# Remodelling a nanobody interface with riboflavin synthase

Target, riboflavin synthase: MFTGIVQTQATIFSVSDQGSFRHLVVKTEPQFLQNLAIGASIAINGCCLTVVEFSDTEVHFDVIDETLRLTNLGLLGEGDKVNLERSLKVGDEIGGHAVSGHIHCQGKVNKIDTSENNVAMWIELPEQYTPYLFAKGFIAVNGASLTVGQVEANCFSLHLIPETLRLTNLESTQVGDSLNIELDQQTITIVETVERVLAKRQ

Starting nanobody, numbered sequentially along its chain: EVQLVESGGGLVQAGGSLRLSCAASGFTISRDIMGWYRQAPGKQRVVVASIDSSGDTLYPDSVKGRFTISRDNAKNTVYLQMNSLKPEDTAVYYCAKRRPGQGEYIHWGQGTQVTVSS

This is the structural model for those sequences.
């Protein structure tokens, strides 16, 4: 379980194919790997991965093909920056919203409008996710907990302030980029329940 | 159109130095990850240096401390300074461009031969 408050941007140090999975080595500052254990969970661009090996500055993950296809983790190479968040401990503050680390889809950046103090970014999702987009609702984008701005069909806007851009890899995002999307679980539960009830009344 | 043109390769004695250049056109290098890769005969192409838009660099252990990547945004050019060269550094060296986190946009230069004699 995560909050969508990115702790640091880490760097992909190596990427290697191991047949049925891809081995990722992620390099970061030692403070973000303190008290880590084999089998712990870390969100990488919002995707929950299991630690298989680590050192003071490196953490390793094995990523199966399904995850590589469903997420932008399949697009990573050496030198890429990724958003990193350690899993919650009991008693931690929740600064964002409840984030599972299970990516629903990749969104495509449709348009970016830059102003003096803001970046407005429009993201297109596969059409099937349209019912789950609500203005002022929560959404996790590359593991960052954000508020949905405007919604137009299967597209939504983000209004990114300088602090978010500084802390996350969203600052380097360009039109056409793929971003990992996790929809808000409360929203999914409500929509799915309503749809199930309506189907029974037909 | 995106073009990457490497230069500066050649023959050098072990312990010597070379500086490779990669002139880029058709895009601005400041937004992309730029890298140097090498391929020895019969081996896979491997990264030897990368530099991102923030200026952060990455080197594998085999070249760390000996190789330095840099860029000159005004000249739209990336450099690889190679010091303390060893015969095992003999390879074709390629400049490459990649969009951050989007793998499918890799472009390669033609390559430049570096030969290190004992």
């Amino acid at each position: 379980m995560f909050t969508g408050i990115v702790q640091t941007q880490a760097t992909i140090f190596s990427v290697s194919d191991q047949g049925s999975f891809r081995h990722l080595v992620v390099k970061t500052e030692p403070q973000f790997l303190q008290n880590l254990a084999i089998g712990a969970s870390i969100a990488i661009n919002g995707c929950c991965l299991t630690v298989v090996e680590f050192s003071d500055t490196e953490v390793h993950f094995d990523v199966i093909d399904e995850t590589l296809r469903l997420t932008n983790l399949g697009l990573l190479g050496e030198g890429d920056k990724v958003n990193l968040e350690r899993s919650l401990k009991v008693g931690d503050e929740i600064g964002g919203h409840a984030v599972s680390g299970h990516i629903h889809c990749q969104g495509k950046v449709n348009k970016i409008d830059t102003s003096e103090n803001n970046v407005a970014m429009w993201i297109e999702l596969p059409e099937q996710y349209t019912p789950y987009l609500f203005a002022k609702g929560f959404i996790a984008v590359n593991g960052a907990s954000l508020t949905v701005g405007q919604v137009e069909a299967n597209c939504f806007s983000l209004h990114l302030i300088p602090e978010t851009l500084r802390l996350t890899n969203l600052e380097s995002t360009q039109v056409g980029d793929s971003l990992n999307i996790e929809l808000d679980q409360q929203t999914i539960t409500i929509v799915e329940t309503v749809e199930r009830v309506l189907a029974k009344r037909q | 159109e995106v073009q990457l043109v490497e230069s500066g390769g050649g023959l050098v004695q072990a312990g010597g130095s070379l500086r490779l250049s990669c002139a880029a056109s058709g895009f601005t290098i400041s937004r992309d990850i730029m890298g140097w890769y090498r391929q020895a005969p019969g081996k896979q192409r491997v990264v030897v240096a990368s530099i991102d838009s923030s200026g952060d660099t990455l080197y594998p252990d085999s070249v760390k401390g000996r190789f330095t990547i840099s860029r000159d945004n005004a000249k739209n050019t990336v450099y690889l300074q190679m010091n303390s060269l060893k015969p095992e550094d003999t390879a074709v060296y390629y400049c490459a461009k990649r969009r951050p986190g989007q793998g499918e946009y890799i472009h390669w230069g033609q390559g430049t031969q570096v030969t290190v004699s004992s």

All structures and binding outcomes below were computed predictions, and none was measured experimentally.

## The CDR2 surface and the CDR3 loop

The first mutant, S50Y in the binder's CDR2, was compared with the starting baseline, and its predicted binding was far worse. Ser50 had only grazed target Glu78 and Gly79, and with tyrosine there the binder could not be placed reliably. A rigid aromatic ring may have been too bulky for this gap.

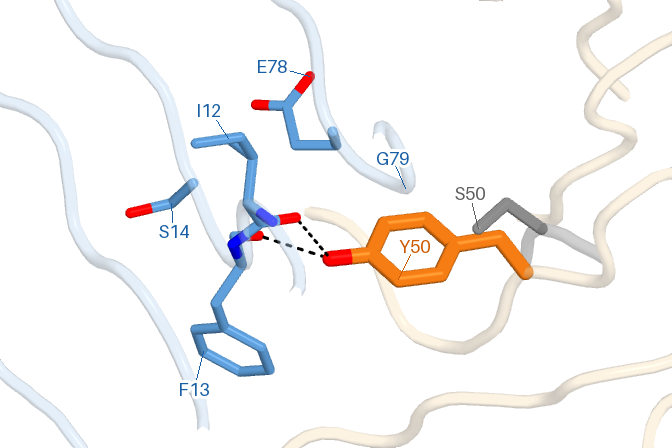
S50Y near target Phe13, Glu78 and Gly79, with the old side chain gray, the new one orange and target residues blue. These views use one predicted model apiece and draw its polar contacts as dashes; the discussion ignores those that don't recur across predictions.

The replacements L58I and Q102S were together expected to make binding much weaker. Leu58 in CDR2 had rested against target Phe13, while Gln102 in CDR3 had touched target Asp177 and hydrogen-bonded to the Ser178 backbone. No dependable complex emerged, and the effect of rebranching one side chain could not be separated from that of shortening the other.

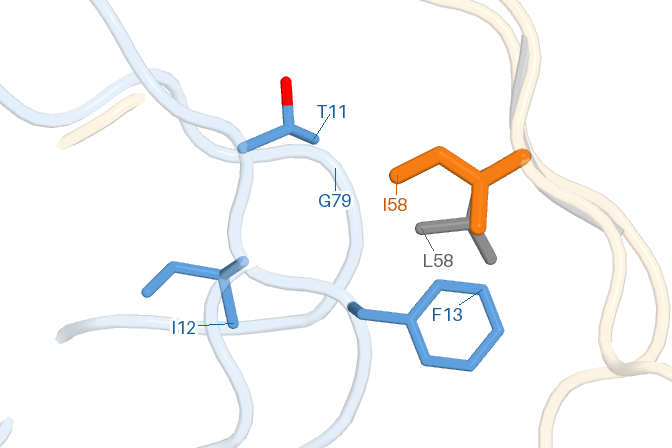
L58I near target Thr11, Ile12 and Phe13.

After R99Y in CDR3, the modelled binder held the target more loosely than the baseline did. Arg99 had formed a salt bridge with target Asp177 and a hydrogen bond to the Val175 backbone. Tyrosine kept only the packing against target Gln174, and binder Gln102 lost its contacts too. New packing elsewhere apparently did not make up for these losses.

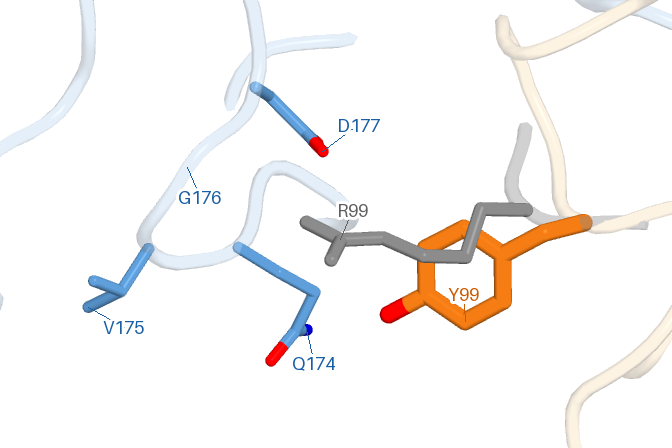
R99Y near target Gln174, Val175 and Asp177.

Applied to the baseline, R98K was predicted to disfavor binding strongly. Arg98 in CDR3 had lain against target Gly77, hydrogen-bonded to the Glu78 backbone and paired with Asp80. Lysine preserved the charge but gave no convincing complex, suggesting that the site needed arginine's broad guanidinium group, which can reach several acceptors at once.

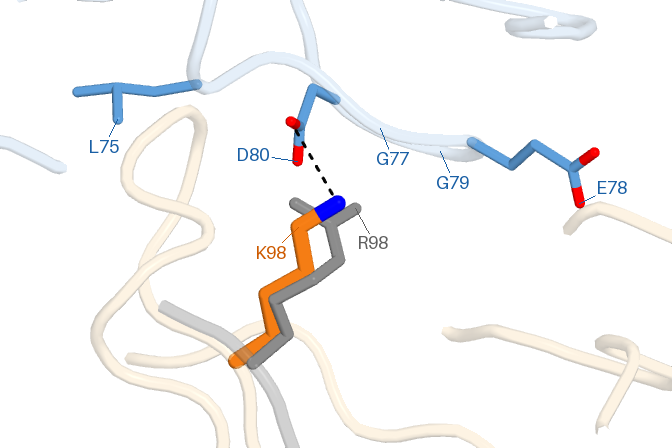
R98K near target Gly77, Glu78 and Asp80.

With S30I and Q102R in place, the binder plausibly bound worse, according to the prediction. Ser30 in CDR1 had no consistent partner, whereas Gln102 had met target Asp177 and Ser178. Arginine might seem suited to a nearby aspartate, but the binder's placement was uncertain, and neither replacement could be blamed individually.

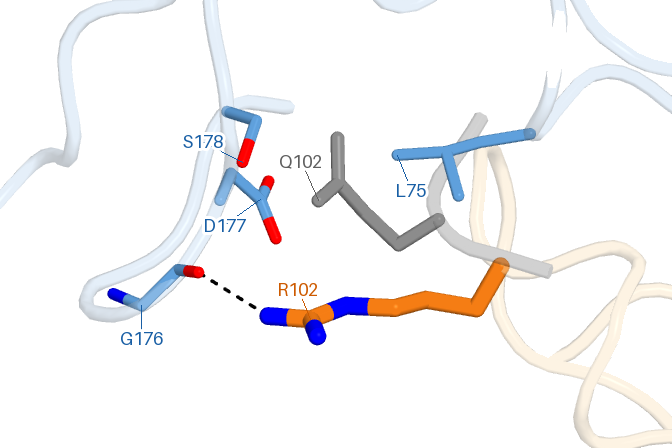
Q102R near target Asp177 and Ser178.

The CDR2 mutant D56N was assessed against the baseline, and its computed binding was worse. Asp56 had packed and formed a salt bridge with target Lys81. Asparagine, similar in shape but neutral, made no lasting contact, and binder Asp52 also lost its bridge to that lysine. Charge therefore seemed to hold this patch together.

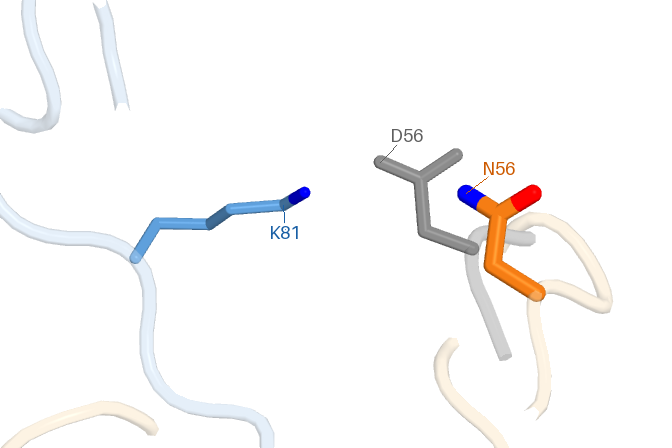
D56N near target Lys81.

There was reason to expect that S50R made binding much weaker. Although Ser50 lay beside the acidic target Glu78, introducing a positive charge left no reliable binding geometry. Arginine's length, like tyrosine's bulk, may have exceeded the available space.

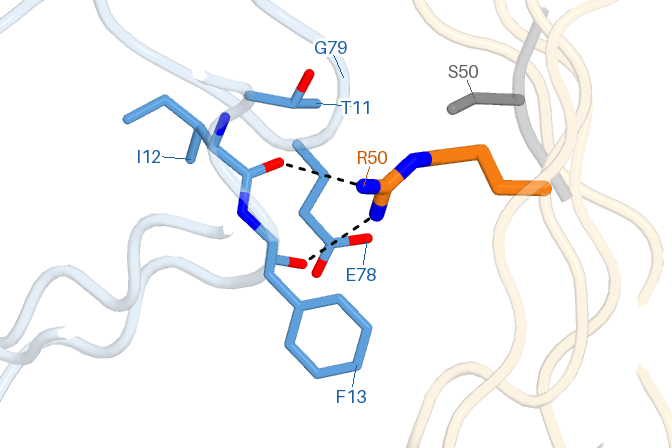
S50R near target Phe13, Glu78 and Gly79.

## The CDR3 tip and its surroundings

After G101Y and G103A, the binder was predicted to hold the target far more tightly, and this mutant became the baseline. Gly101 had offered only a backbone hydrogen bond to target Asp80. Tyr101 kept it, packed against target Asn72, Leu75, Leu76 and Asp80, and hydrogen-bonded to Asn45, Asn169 and the Lys81 backbone. Binder Ala103 retained glycine's backbone bond to target Leu75.

The binder also shifted, and its Arg99 lost hold of target Val175 and Asp177. Tyrosine's ring and hydroxyl plausibly suited the mixed nonpolar and polar surface, while replacing the glycines may have stiffened the loop. The gain could be credited only to the pair.

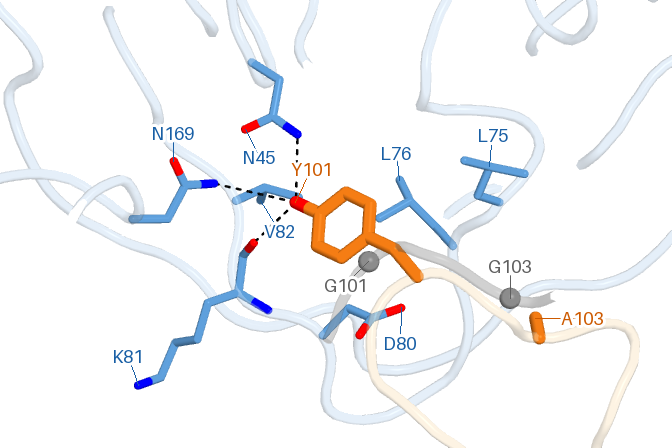
G101Y and G103A near target Asn45, Leu75, Asp80 and Asn169.

Introduced together, I33H and R99T strongly disfavored modelled binding. Ile33 in CDR1 had packed against target Gly79 and Asp80, while Arg99 now only brushed target Gln174. The mutant had no trustworthy placement. Histidine may have fitted poorly where isoleucine had sat, but its effect was not isolated.

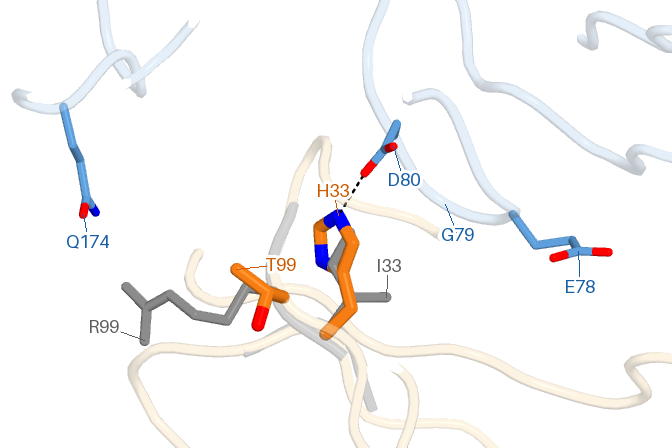
I33H and R99T near target Gly79, Asp80 and Gln174.

With R98K and Y101G in place, predicted binding was far worse. These replacements removed the guanidinium group and the aromatic ring that had both engaged target Asp80, and no credible complex remained. Because R98K had already been damaging alone, this mutant could not reveal how much Tyr101 contributed.

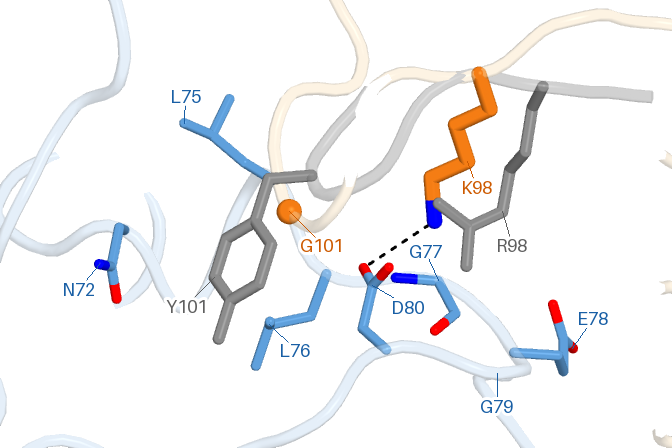
Y101G and R98K near target Leu75, Glu78 and Asp80.

## The CDR2 face

The S50L mutant was compared with the baseline, and its predicted binding was better, so it was carried forward. Serine had scarcely reached target Gly79, whereas leucine packed against Glu78. Binder Arg99 regained its bonds to target Val175 and Asp177, although other contacts were lost, including binder Tyr37's hydrogen bond to target Glu78. A medium-sized nonpolar side chain apparently filled a space that suited neither tyrosine nor arginine.

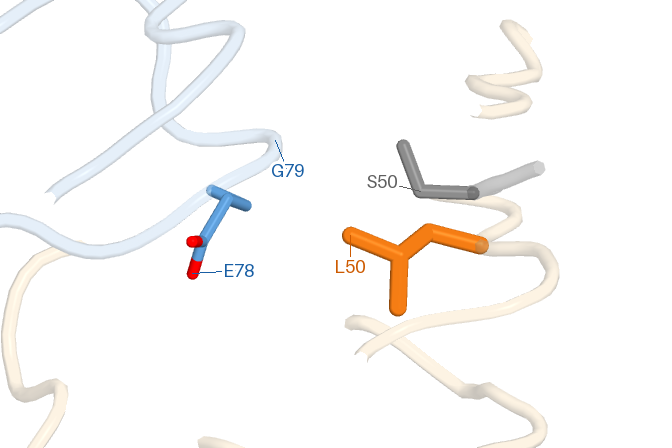
S50L near target Glu78 and Gly79.

On this new baseline, L58N was expected to weaken binding. Leu58 had lain against target Phe13, but asparagine only skimmed target Thr11 and Lys27, and the contacts of binder Tyr101 rearranged. A polar amide was probably a poor substitute for leucine beside an aromatic ring.

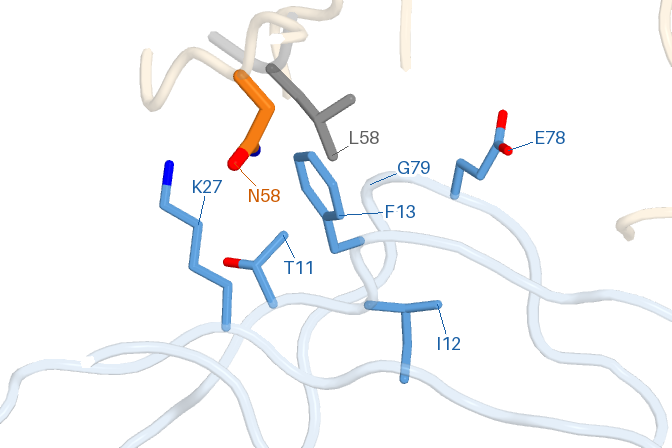
L58N near target Thr11, Phe13 and Lys27.

After D56N and R99K, the modelled binder held on more loosely than the baseline. Asn56 lost the salt bridge to target Lys81, and Lys99 kept neither of arginine's bonds to target Val175 and Asp177. D56N had been unfavorable alone, so the cost of lysine remained uncertain.

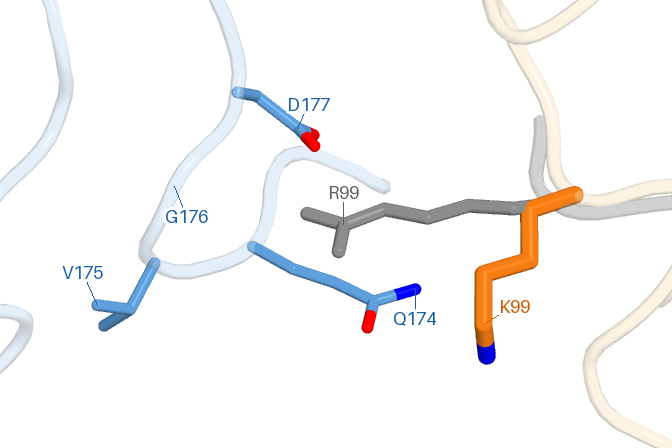
R99K near target Val175 and Asp177.

Applied to the baseline, D56S was computed to disfavor binding. Serine made only glancing contact with target Lys81, where aspartate had formed a salt bridge. Together with the asparagine result, this suggested that polarity could not stand in for negative charge.

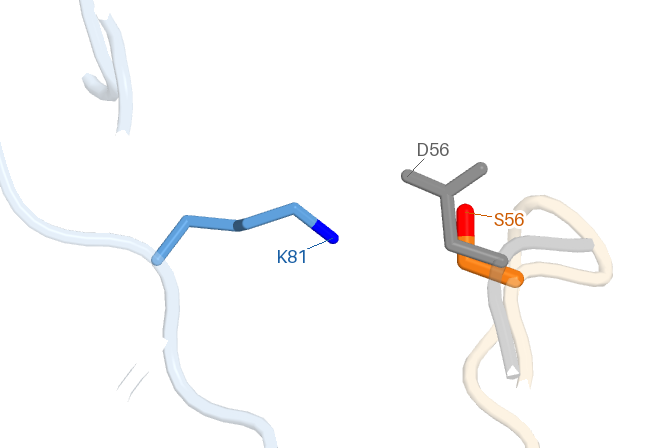
D56S near target Lys81.

## The flanks of CDR3

With Y59W and R98Y in place, the binder was predicted to bind far worse. Tyr59 in CDR2 had hardly touched target Phe13, whereas Arg98 had engaged target Gly77, Glu78 and Asp80. No well-defined complex resulted. Losing arginine was the likelier cause, given R98K, although tryptophan may have contributed.

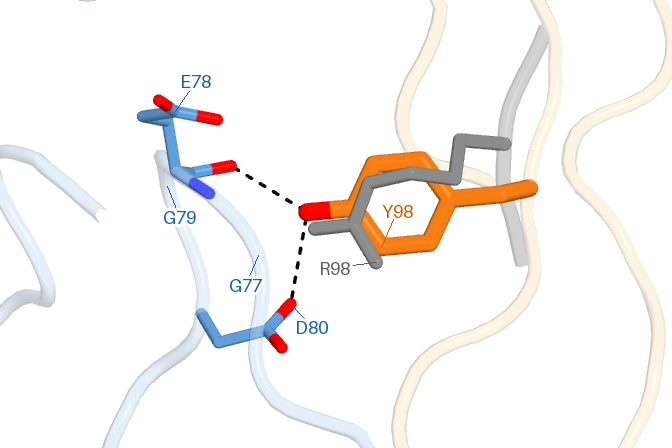
R98Y near target Gly77, Glu78 and Asp80.

The A103Y mutant was set against the baseline, and its computed binding was worse. Tyrosine kept alanine's backbone bond to target Leu75, added packing with Val15, Arg22, Leu75 and Leu76, and hydrogen-bonded to Asp17. However, binder Arg99 lost its bonds to target Val175 and Asp177, and binder Tyr101 lost a hydrogen bond to target Ser172. The larger ring seemed to gain local contacts at the expense of the rest of the loop.

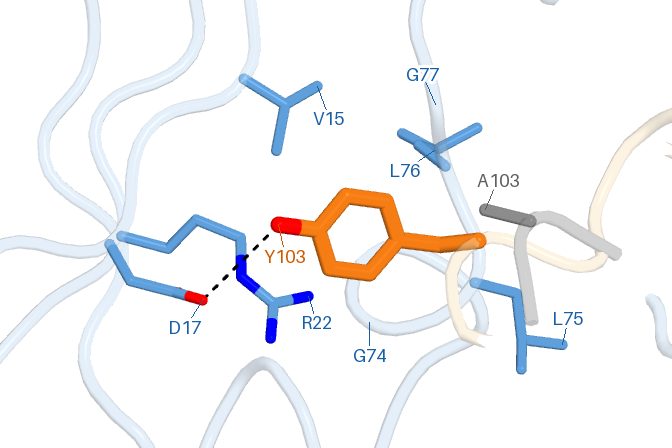
A103Y near target Val15, Asp17, Arg22 and Leu75.

There was reason to expect that R98E made binding far weaker. Arginine's packing, hydrogen bond and salt bridge disappeared, leaving a carboxylate close to target Glu78. Binder Arg99 lost its bonds as well. Repulsion from this acidic loop probably compounded the loss of attraction to target Asp80.

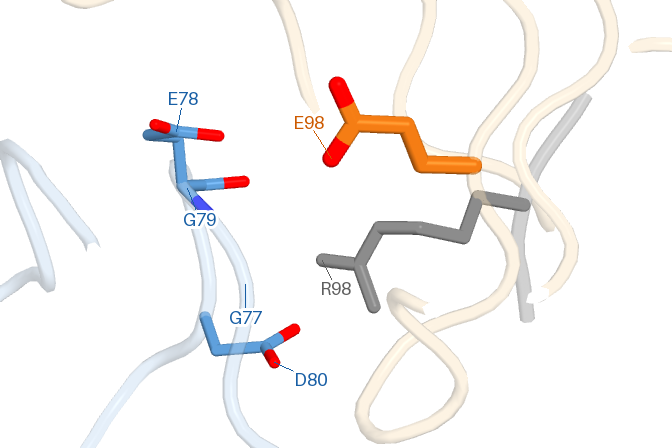
R98E near target Glu78 and Asp80.

## The interface as a whole

The best design combined S50L, G101Y and G103A. Its interface was modelled with confidence, and its predicted binding was far better than that of the starting nanobody.

Final sequence: EVQLVESGGGLVQAGGSLRLSCAASGFTISRDIMGWYRQAPGKQRVVVALIDSSGDTLYPDSVKGRFTISRDNAKNTVYLQMNSLKPEDTAVYYCAKRRPYQAEYIHWGQGTQVTVSS

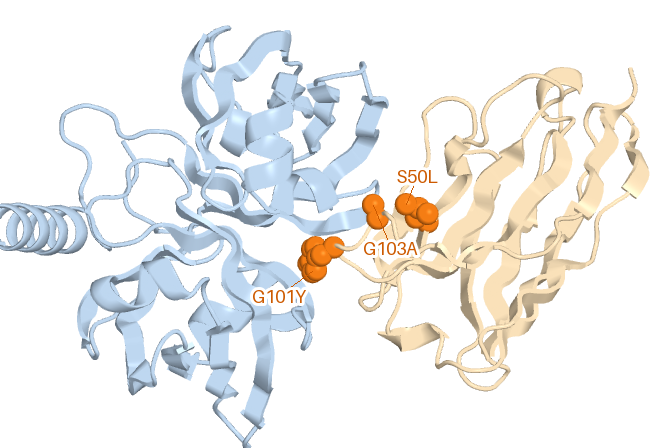
The final complex, with the target pale blue, the binder pale orange and the S50L, G101Y and G103A side chains as orange spheres.

The predictions favored a binder centered on the target segment from Leu75 to Lys81. In CDR3, they called for Arg98 against target Asp80, and for Tyr101, offering both packing and hydrogen bonding, together with a small Ala103. Binder Arg99 was best retained near target Asp177. In CDR2, they favored a medium-sized nonpolar Leu50 against target Glu78, a negative Asp56 for target Lys81, and a hydrophobic Leu58 against target Phe13.

The replacements to avoid in the binder were tyrosine or arginine at position 50, neutral residues at 56, a polar amide at 58, and tyrosine at 99 or 103. Every mutant that replaced Arg98 was predicted to bind far worse, even when lysine preserved the charge.